Biochemist: The target is a Reductase C-terminal domain-containing protein from Verrucomicrobiota.

Target sequence: MPYFWTEMFDLRLEFVGDFSLRPTRVALQGTYARKKFVARYYQGDRLRALLLSQAAPREVEAAKAELRTALGK

Starting nanobody, numbered sequentially along the chain: QVQLVESGGGSVQAGGSLRLSCAASGTDLSEHLVGWFRQAPGKEREGVAALFQSLLVYYYADSVKGRFTVSLDNAKNTVYLQMNSLKPEDTALYYCAAKVAGPRSPSRLSNTKYWGQGTQVTVSA

Predicted structure:
């Protein structure tokens, strides 16, 4: 499971999954205005990656599990 | 070698507009987290706006939402900050920064941040 994190301003951004392909659809949970959000990146109907902002450790592990389920792991 | 050069600063009256530019060489900004920071005299440097265009992520500080817009011109490899409805409290030295945040190259993780030298914005009442 690819995983990467970085910081920008006071935001901790965490990247889970495959960002090598341009997504065909992005679904945003939360808002950029609240700084806390989860963006889901799809190729067609397939979930390929998630970006989490200001996530707790449990939320990151849930995102990894969600992606494993979507990929049939 | 990555190089960032800011331009477009100047003096303007409150309510006015300015557009800052940050031209980059040595890297492709569309694949980076690119942002604008500012520092007013006697204050700490603060983040203003950022984007990661290839991932459709856009961020704005609460103090500038609805007034500032960050964008990237891929053909010119230049990031812009359009500043509208300027206020005296927007007076600051504005910096462009680019950070490698590359999930596309996870085996080469880097937190390297590149800074320009800054451009002054002065907003008079």
């Amino acid at each position: 499971m690819p995983y990467f994190w970085t910081e920008m301003f006071d935001l901790r951004l965490e990247f889970v999954g495959d960002f090598s392909l341009r997504p065909t659809r992005v679904a945003l949970q939360g808002t950029y205005a609240r700084k806390k959000f989860v963006a889901r990146y799809y190729q067609g109907d397939r979930l390929r990656a998630l970006l989490l902002s200001q996530a707790a450790p449990r939320e990151v592990e849930a995102a990894k599990a969600e992606l494993r389920t979507a990929l049939g792991k | 070698q990555v190089q960032l050069v800011e331009s477009g600063g100047g003096s303007v009256q409150a309510g006015g507009s300015l557009r800052l530019s940050c031209a980059a060489s040595g890297t492709d900004l569309s694949e980076h987290l690119v942002g604008w920071f500012r520092q007013a005299p006697g204050k700490e440097r603060e983040g203003v706006a950022a984007l990661f265009q290839s991932l459709l992520v856009y961020y704005y500080a609460d103090s500038v939402k609805g007034r500032f817009t960050v964008s990237l011109d891929n053909a010119k490899n230049t990031v812009y900050l359009q500043m509208n409805s300027l206020k005296p409290e927007d007076t600051a030295l504005y910096y462009c920064a680019a950070k490698v945040a590359g999930p596309r190259s996870p085996s080469r993780l880097s937190n390297t941040k590149y800074w320009g030298q800054g451009t002054q914005v002065t907003v008079s009442a």

Structural biologist: Every structure and binding outcome we discuss is computed, and none is measured.

Biochemist: The first round puts L55P, L56F and Y58R into the nanobody's CDR2. Does predicted binding go up, go down or stay flat?

Structural biologist: The starting design has no reliable pose, so the old contacts are unknown. Predicted binding goes down. The variant has no reliable pose either, leaving no contacts to explain why.

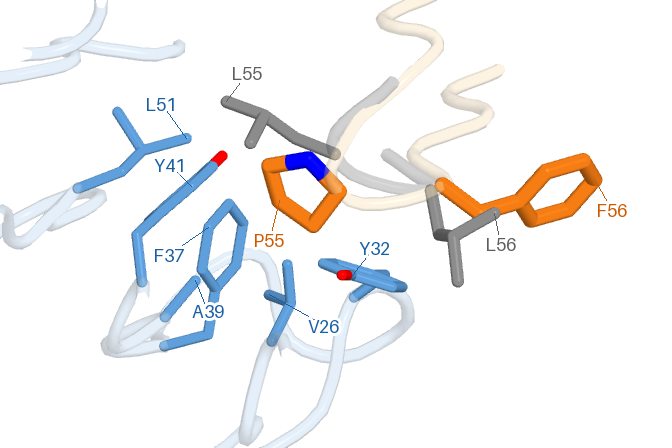
L55P and L56F near target Val26, Tyr32, Phe37 and Tyr41, with the old binder overlaid on the new pose; old side chains are gray, new ones orange and target residues blue. Here and below, any dashes link polar atoms that lie close in one sampled model; a bond that most other predictions lack is treated as absent in the text.

Biochemist: Is S54R, also in CDR2, expected to be enhancing, neutral or detrimental?

Structural biologist: Ser54 has no known partners, and the replacement is predicted to be about neutral. The pose stays uncertain, and the start remains the running best.

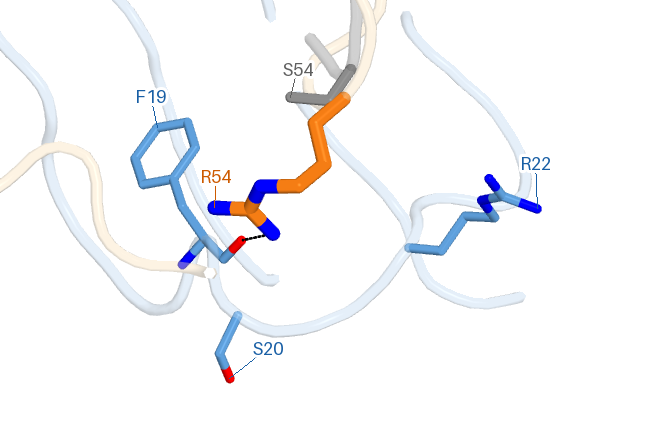
S54R with target Phe19, Ser20 and Arg22.

Biochemist: How do you rate V57F in the same loop?

Structural biologist: Val57 cannot be placed against the target either. The replacement helps in the prediction and becomes the running best. A pose emerges with Phe57 resting against target Tyr32 and Phe37. The ring probably reaches an aromatic patch that valine is too short to cover.

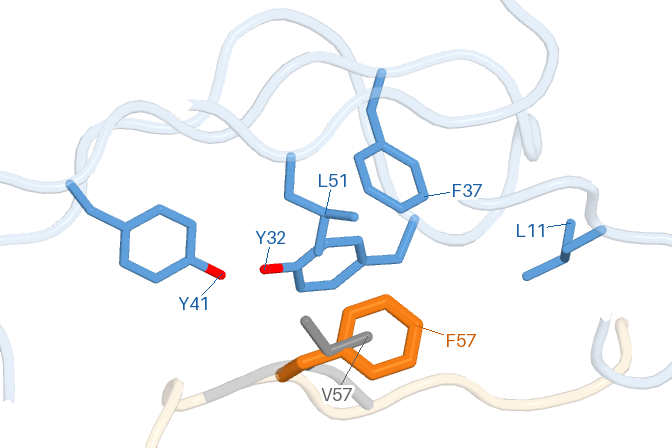
V57F with target Leu11, Tyr32 and Phe37.

Biochemist: What do L55F in CDR2, plus R108N and S110K in CDR3, do to the bound state?

Structural biologist: Leu55 sits against target Phe15, Phe19 and Tyr41, its backbone hydrogen-bonding to Tyr41. Ser110 meets target Phe4, and Arg108 has no lasting partner. The modelled bound state is destabilised. Lys110 still meets Phe4 and Asn108 stays free, but Phe55 loses its packing on Tyr41. Binder Leu56 also leaves target Val26, and binder Pro103 leaves Phe4 and Phe15. The ring may fit poorly, though this round cannot separate the three replacements.

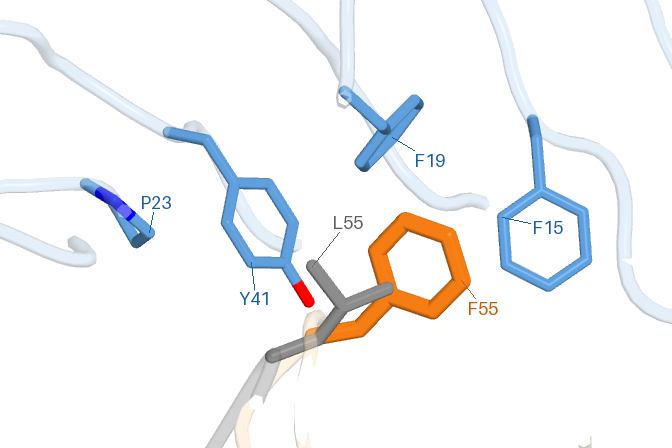
L55F with target Phe15, Phe19 and Tyr41.

Biochemist: Good or bad for binding: S30D in CDR1, with S105R and R108N in CDR3?

Structural biologist: None of the old residues holds a steady target contact. The set is predicted to be good, and all three are carried forward. The new residues make no steady contacts either, so the interface doesn't explain the gain.

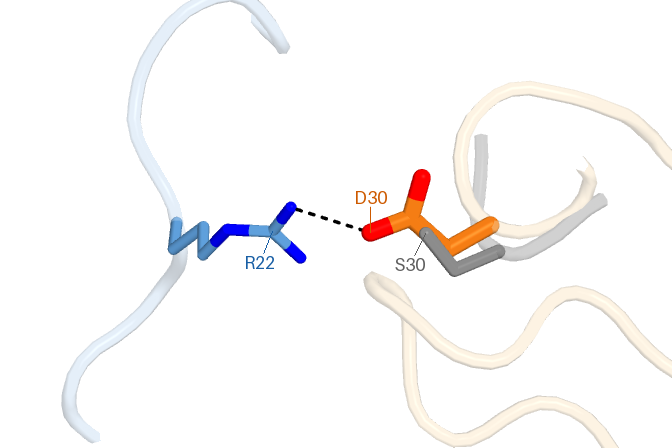
S30D with target Arg22.

Biochemist: Would G35Y in CDR1, with Y58Q and Y59S in CDR2, outperform the running best?

Structural biologist: Gly35 grazes target Met8, and Tyr58 grazes target Tyr32. Tyr59 lies against target Phe9, Leu11 and Lys35 and hydrogen-bonds to Asp10. The variant is predicted to underperform badly, and no dependable pose survives. Losing Tyr59's ring and hydroxyl is a plausible cause, but so is crowding at position 35.

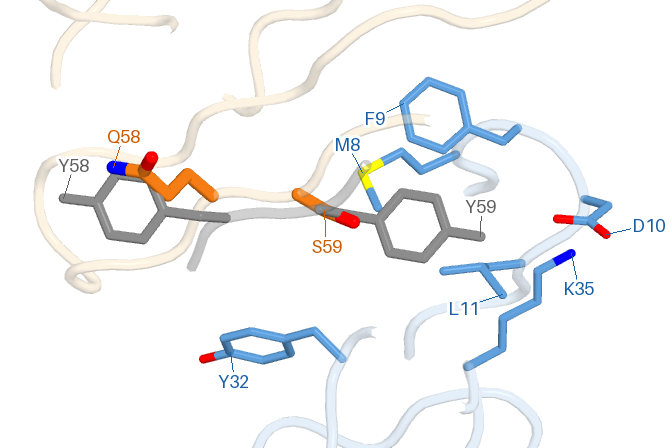
Y59S and Y58Q with target Phe9, Asp10, Leu11, Tyr32 and Lys35.

Biochemist: Up, down or flat for L55F alone?

Structural biologist: Leu55 again touches target Phe15, Phe19 and Tyr41. Predicted binding goes sharply down. Phe55 keeps the backbone hydrogen bond but loses Phe15, and binder Arg104 stops packing on Phe19. In both variants the ring misses one of leucine's partners, which suggests that this aromatic cluster suits a smaller, branched side chain.

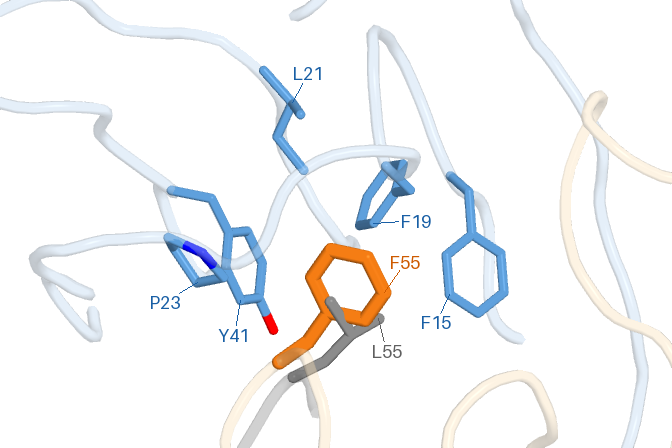
L55F with target Phe15, Phe19 and Tyr41.

Biochemist: How would you classify D30S together with K99R and G102D in CDR3?

Structural biologist: Asp30 has no steady partner, and Gly102 brushes target Phe4. Lys99 hydrogen-bonds to target Thr6 and the backbone of Glu7. The prediction is strongly detrimental. Ser30 stays free and Asp102 only brushes Phe4. Arg99 keeps the Glu7 bond but merely packs on Thr6, while binder Arg104 loses its hydrogen bond to the backbone of target Phe19. Those lost bonds may matter, as may putting a charge beside an aromatic ring.

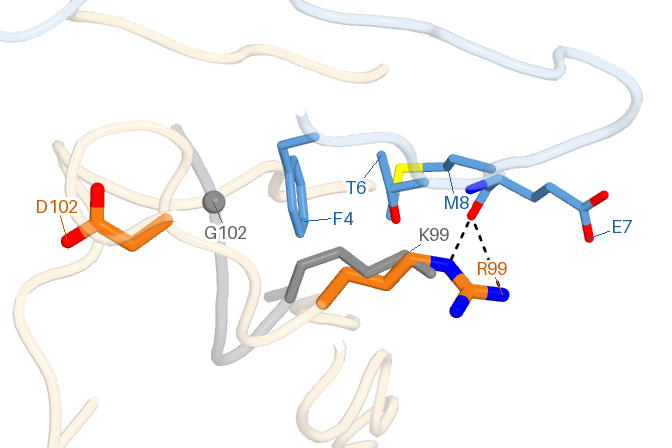
K99R and G102D with target Phe4, Thr6 and Glu7.

Biochemist: Does D30E, with A50Y and L56E in CDR2, help or hurt?

Structural biologist: Asp30 is unpaired, Ala50 nestles against target Met8 and Phe9, and Leu56's backbone hydrogen-bonds to target Tyr32. The combination is predicted to hurt a great deal. Glu30 finds no partner, and Glu56 loses that bond. Tyr50 gains target Leu11 and a hydrogen bond to Asp10, but gives up Phe9. Binder Trp115 picks up Phe9 as Tyr59 leaves it, and binder Pro103 and Arg104 lose contacts too. The new contacts seem to come at the cost of the wider fit.

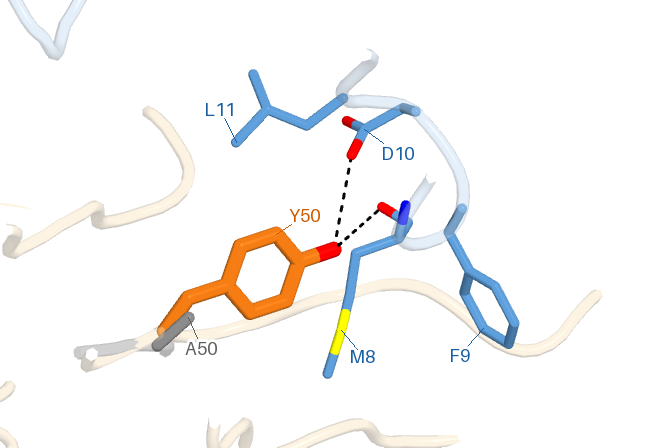
A50Y with target Met8, Phe9, Asp10 and Leu11.

Biochemist: How does the bound state respond to D30E with P103Y and R104W in CDR3?

Structural biologist: Asp30 is still unpaired. Pro103 lies against target Phe4, Phe15 and Phe19, while Arg104 packs on Phe19 and bonds to its backbone. The computed bound state is less stable. Tyr103 has no steady contact, Trp104 only skims Phe4, and Glu30 skims target Arg22. The loop probably cannot seat both large rings.

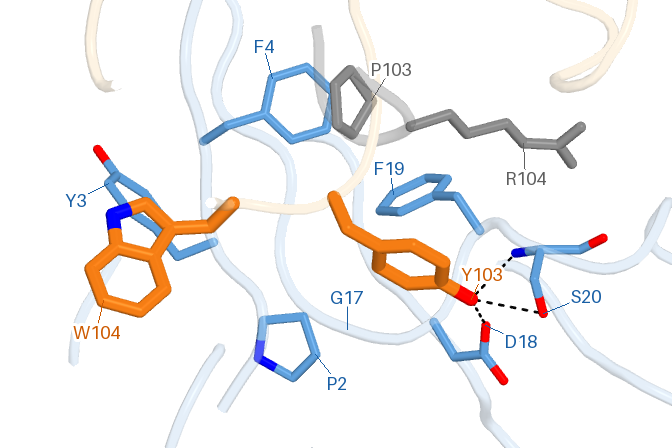
R104W and P103Y near target Phe4 and Phe19, with the old binder overlaid on the new pose.

Biochemist: Is S54R good or bad on the present running best?

Structural biologist: Ser54 now lightly touches target Arg22 and Pro23. The replacement is predicted to be bad. Arg54 presses against Arg22, bringing two positive charges together, and binder Pro103 loses all three phenylalanines. Repulsion may shift the pose, a cost that would not have shown earlier without a settled interface.

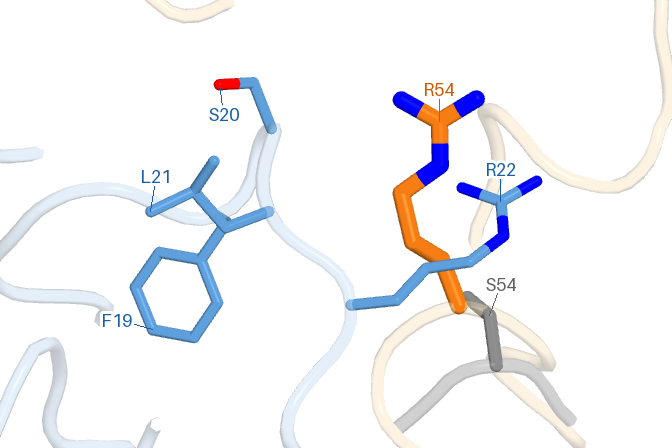
S54R with target Phe19, Ser20, Leu21 and Arg22.

Biochemist: Does S107G in CDR3 beat the running best?

Structural biologist: Ser107 makes no lasting target contact. The variant is predicted to fall short. Gly107 makes none either, yet binder Pro103 loses target Phe15 and Arg104 lets go of Phe19. Glycine's extra flexibility may loosen the loop that positions them.

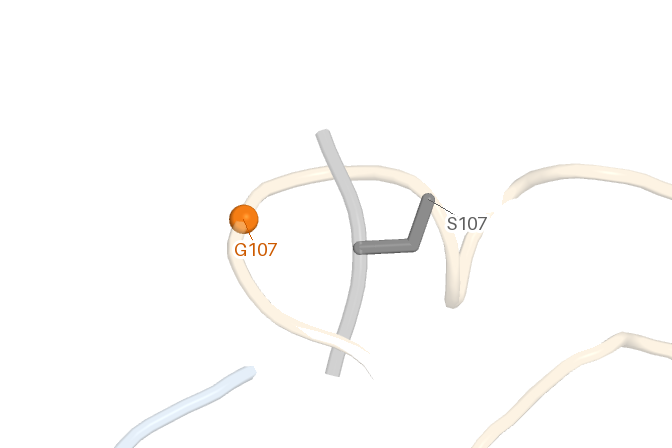
S107G with the old binder overlaid on the new pose and no target residue close enough to draw.

Biochemist: Which way does binding move with G102V?

Structural biologist: Gly102 just brushes target Phe4. Predicted binding moves down. Val102 adds no real contact, while binder Ala101 loses Phe4 and Arg104 loses its hold on Phe19. Since the Asp102 variant also lost the Phe19 bond, the loop may need a backbone shape here that glycine adopts most easily.

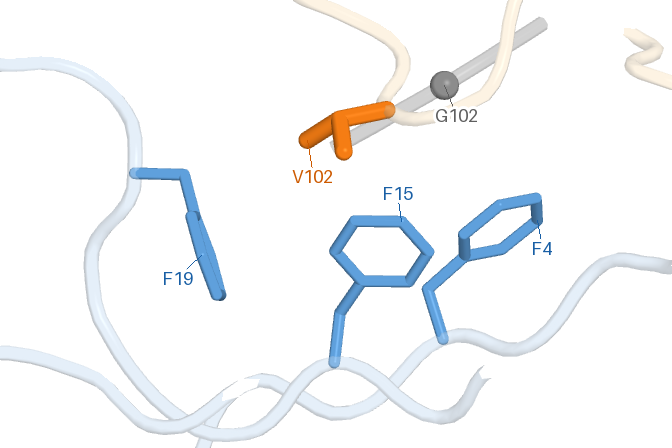
G102V with target Phe4, Phe15 and Phe19.

Biochemist: Enhancing, neutral or detrimental for P103M?

Structural biologist: Pro103 rests on target Phe4, Phe15 and Phe19. The predicted effect is detrimental. Met103 reaches all three, but binder Arg104 loses Phe19 and binder Ala50 loses target Met8. Proline probably does more than supply a greasy surface, since its ring also restrains the backbone.

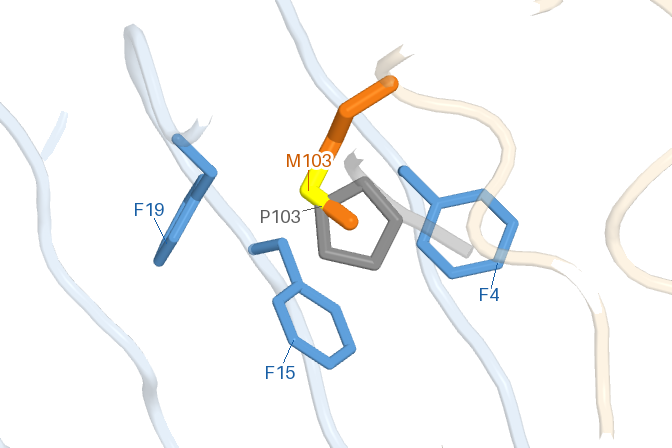
P103M with target Phe4, Phe15 and Phe19.

Biochemist: And your rating of R104Y?

Structural biologist: Arg104 lies along target Phe19 and hydrogen-bonds to its backbone. The replacement hurts in the model. Tyr104 only skims Phe19 and Ser20, and binder Pro106 takes up target Phe4 as Ala101 leaves it. Neither aromatic tried here reproduces the bond, so arginine's long reach and polar tip seem better suited.

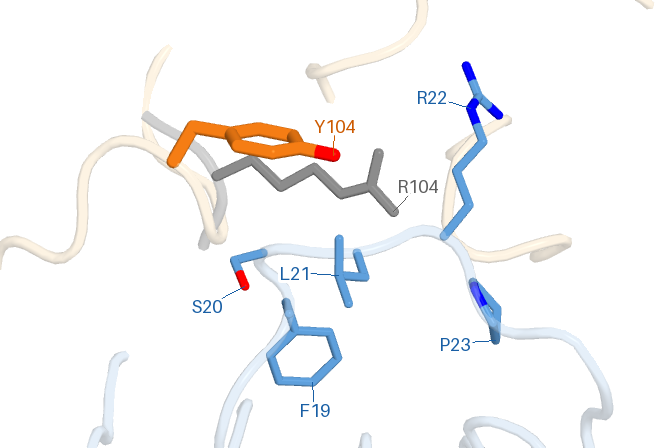
R104Y with target Phe19, Ser20 and Arg22.

Biochemist: What is the impact of A50Y, P103W and S110Y on the bound state?

Structural biologist: Ala50 contacts target Met8 and Phe9, Pro103 contacts the three phenylalanines, and Ser110 grazes target Phe4 and Thr6. The bound state is predicted to be greatly destabilised. Tyr50 adds Leu11 and a bond to the Met8 backbone, Trp103 keeps proline's partners, and Tyr110 packs on Phe4. However, binder Ala101 and Arg104 lose their packing. The combined bulk may displace them, though no single replacement can be blamed.

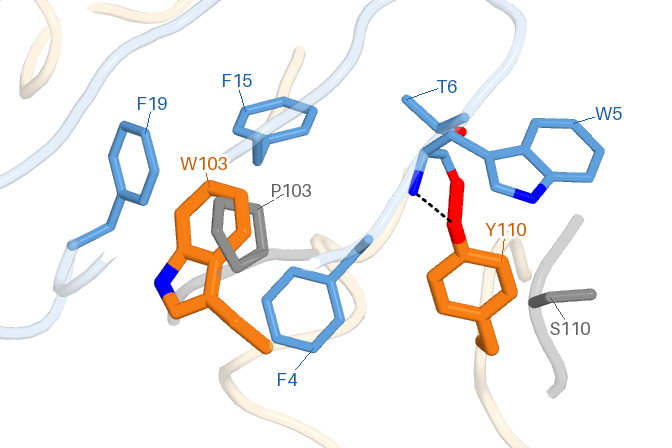
P103W and S110Y with target Phe4, Thr6, Phe15 and Phe19.

Biochemist: Are F52W and Y58F in CDR2, with A101I in CDR3, good or bad?

Structural biologist: Phe52 and Tyr58 lightly touch target Phe15 and Tyr32 respectively, and Ala101 sits on target Phe4. They are bad for predicted binding. Trp52 packs on Phe15, Ile101 spans Phe4, Thr6 and Phe15, and Phe58 changes little. Target Met8 trades the binder's framework Phe37 for its Phe57 and Tyr59. Binder Pro103 loses Phe15 and Arg104 loses its bond, so the larger residues may be competing with established contacts.

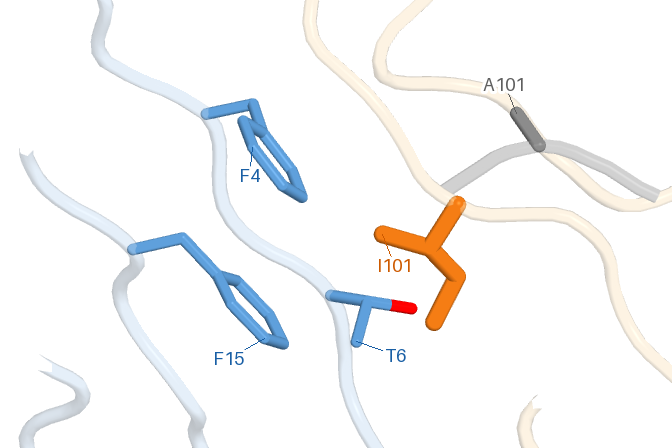
A101I with target Phe4, Thr6 and Phe15.

Biochemist: Is it fair to expect K113F in CDR3 to outperform the running best?

Structural biologist: Lys113 makes only glancing contact with target Met8. Yes, the variant is predicted to outperform it, and takes its place. Phe113 packs on Met8, and binder Asn111 gains a hydrogen bond to the backbone of target Glu7. An aromatic face likely suits methionine's nonpolar, sulfur-containing side chain better than a charged lysine does.

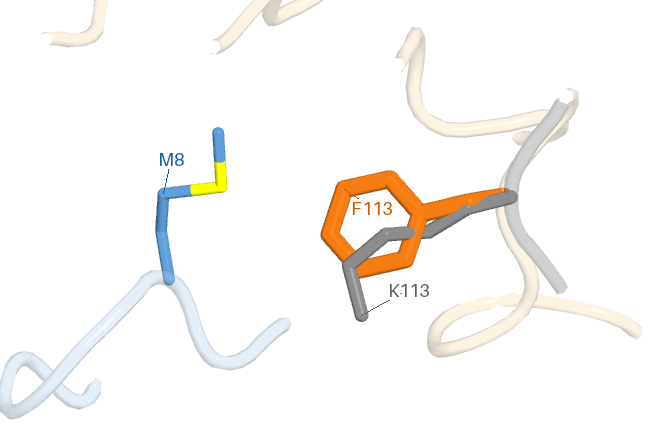
K113F with target Met8.

Biochemist: With Phe113 in place, is S107G up, down or flat?

Structural biologist: Ser107 now brushes target Phe4. Predicted binding is far down. Gly107 skims Phe4 and Phe19, but binder Ala101 loses Phe4 and Pro103 loses Phe4 and Phe15. On both backgrounds the losses fall on neighbours, again suggesting that serine supports the loop's shape.

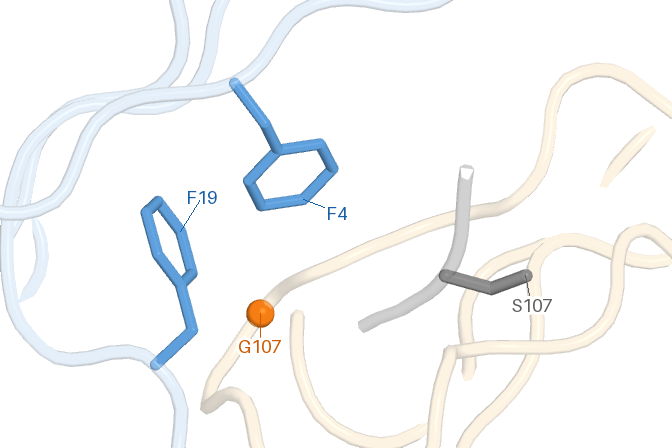
S107G near target Phe4 and Phe19, with the old binder overlaid on the new pose.

Biochemist: Which design is best overall?

Structural biologist: The one carrying S30D, V57F, S105R, R108N and K113F. It is predicted to bind far better than the start, with moderate confidence in the interface.

Its sequence is: QVQLVESGGGSVQAGGSLRLSCAASGTDLDEHLVGWFRQAPGKEREGVAALFQSLLFYYYADSVKGRFTVSLDNAKNTVYLQMNSLKPEDTALYYCAAKVAGPRRPSNLSNTFYWGQGTQVTVSA

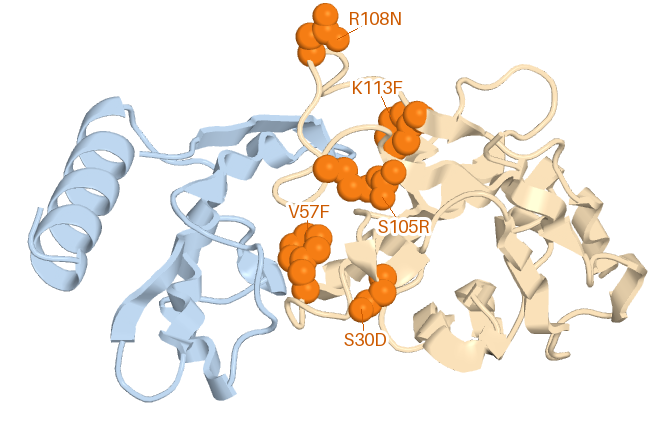
The whole final complex, with the target pale blue, the binder pale orange and side chains that differ from the start as orange spheres.

Biochemist: So what does this target want from a binder?

Structural biologist: The predictions favor nonpolar side chains sized to each patch. In CDR2, that means leucine at 55 against target Phe15, Phe19 and Tyr41, phenylalanine at 57 against Leu11, Tyr32 and Phe37, and tyrosine at 59 against Phe9 and Leu11, bonding to Asp10. Target Met8 is covered by binder Leu33, Phe37, Ala50 and Phe113. In CDR3, compact Ala101 and Pro103 meet the target's phenylalanines, apparently supported by Gly102 and Ser107.

Polar contacts complete the fit. Binder Lys99 and Asn111 bond to target Thr6 and the Glu7 backbone, and binder Arg104 to the Phe19 backbone. Binder Asp30 forms a salt bridge with target Arg22 in the final model, though its own contribution is never isolated.

The predictions argue against arginine at 54 beside Arg22, phenylalanine at 55, aromatics at 104, and replacing Gly102, Pro103 or Ser107. Extra bulk is favored where it adds packing and leaves the neighbouring contacts intact.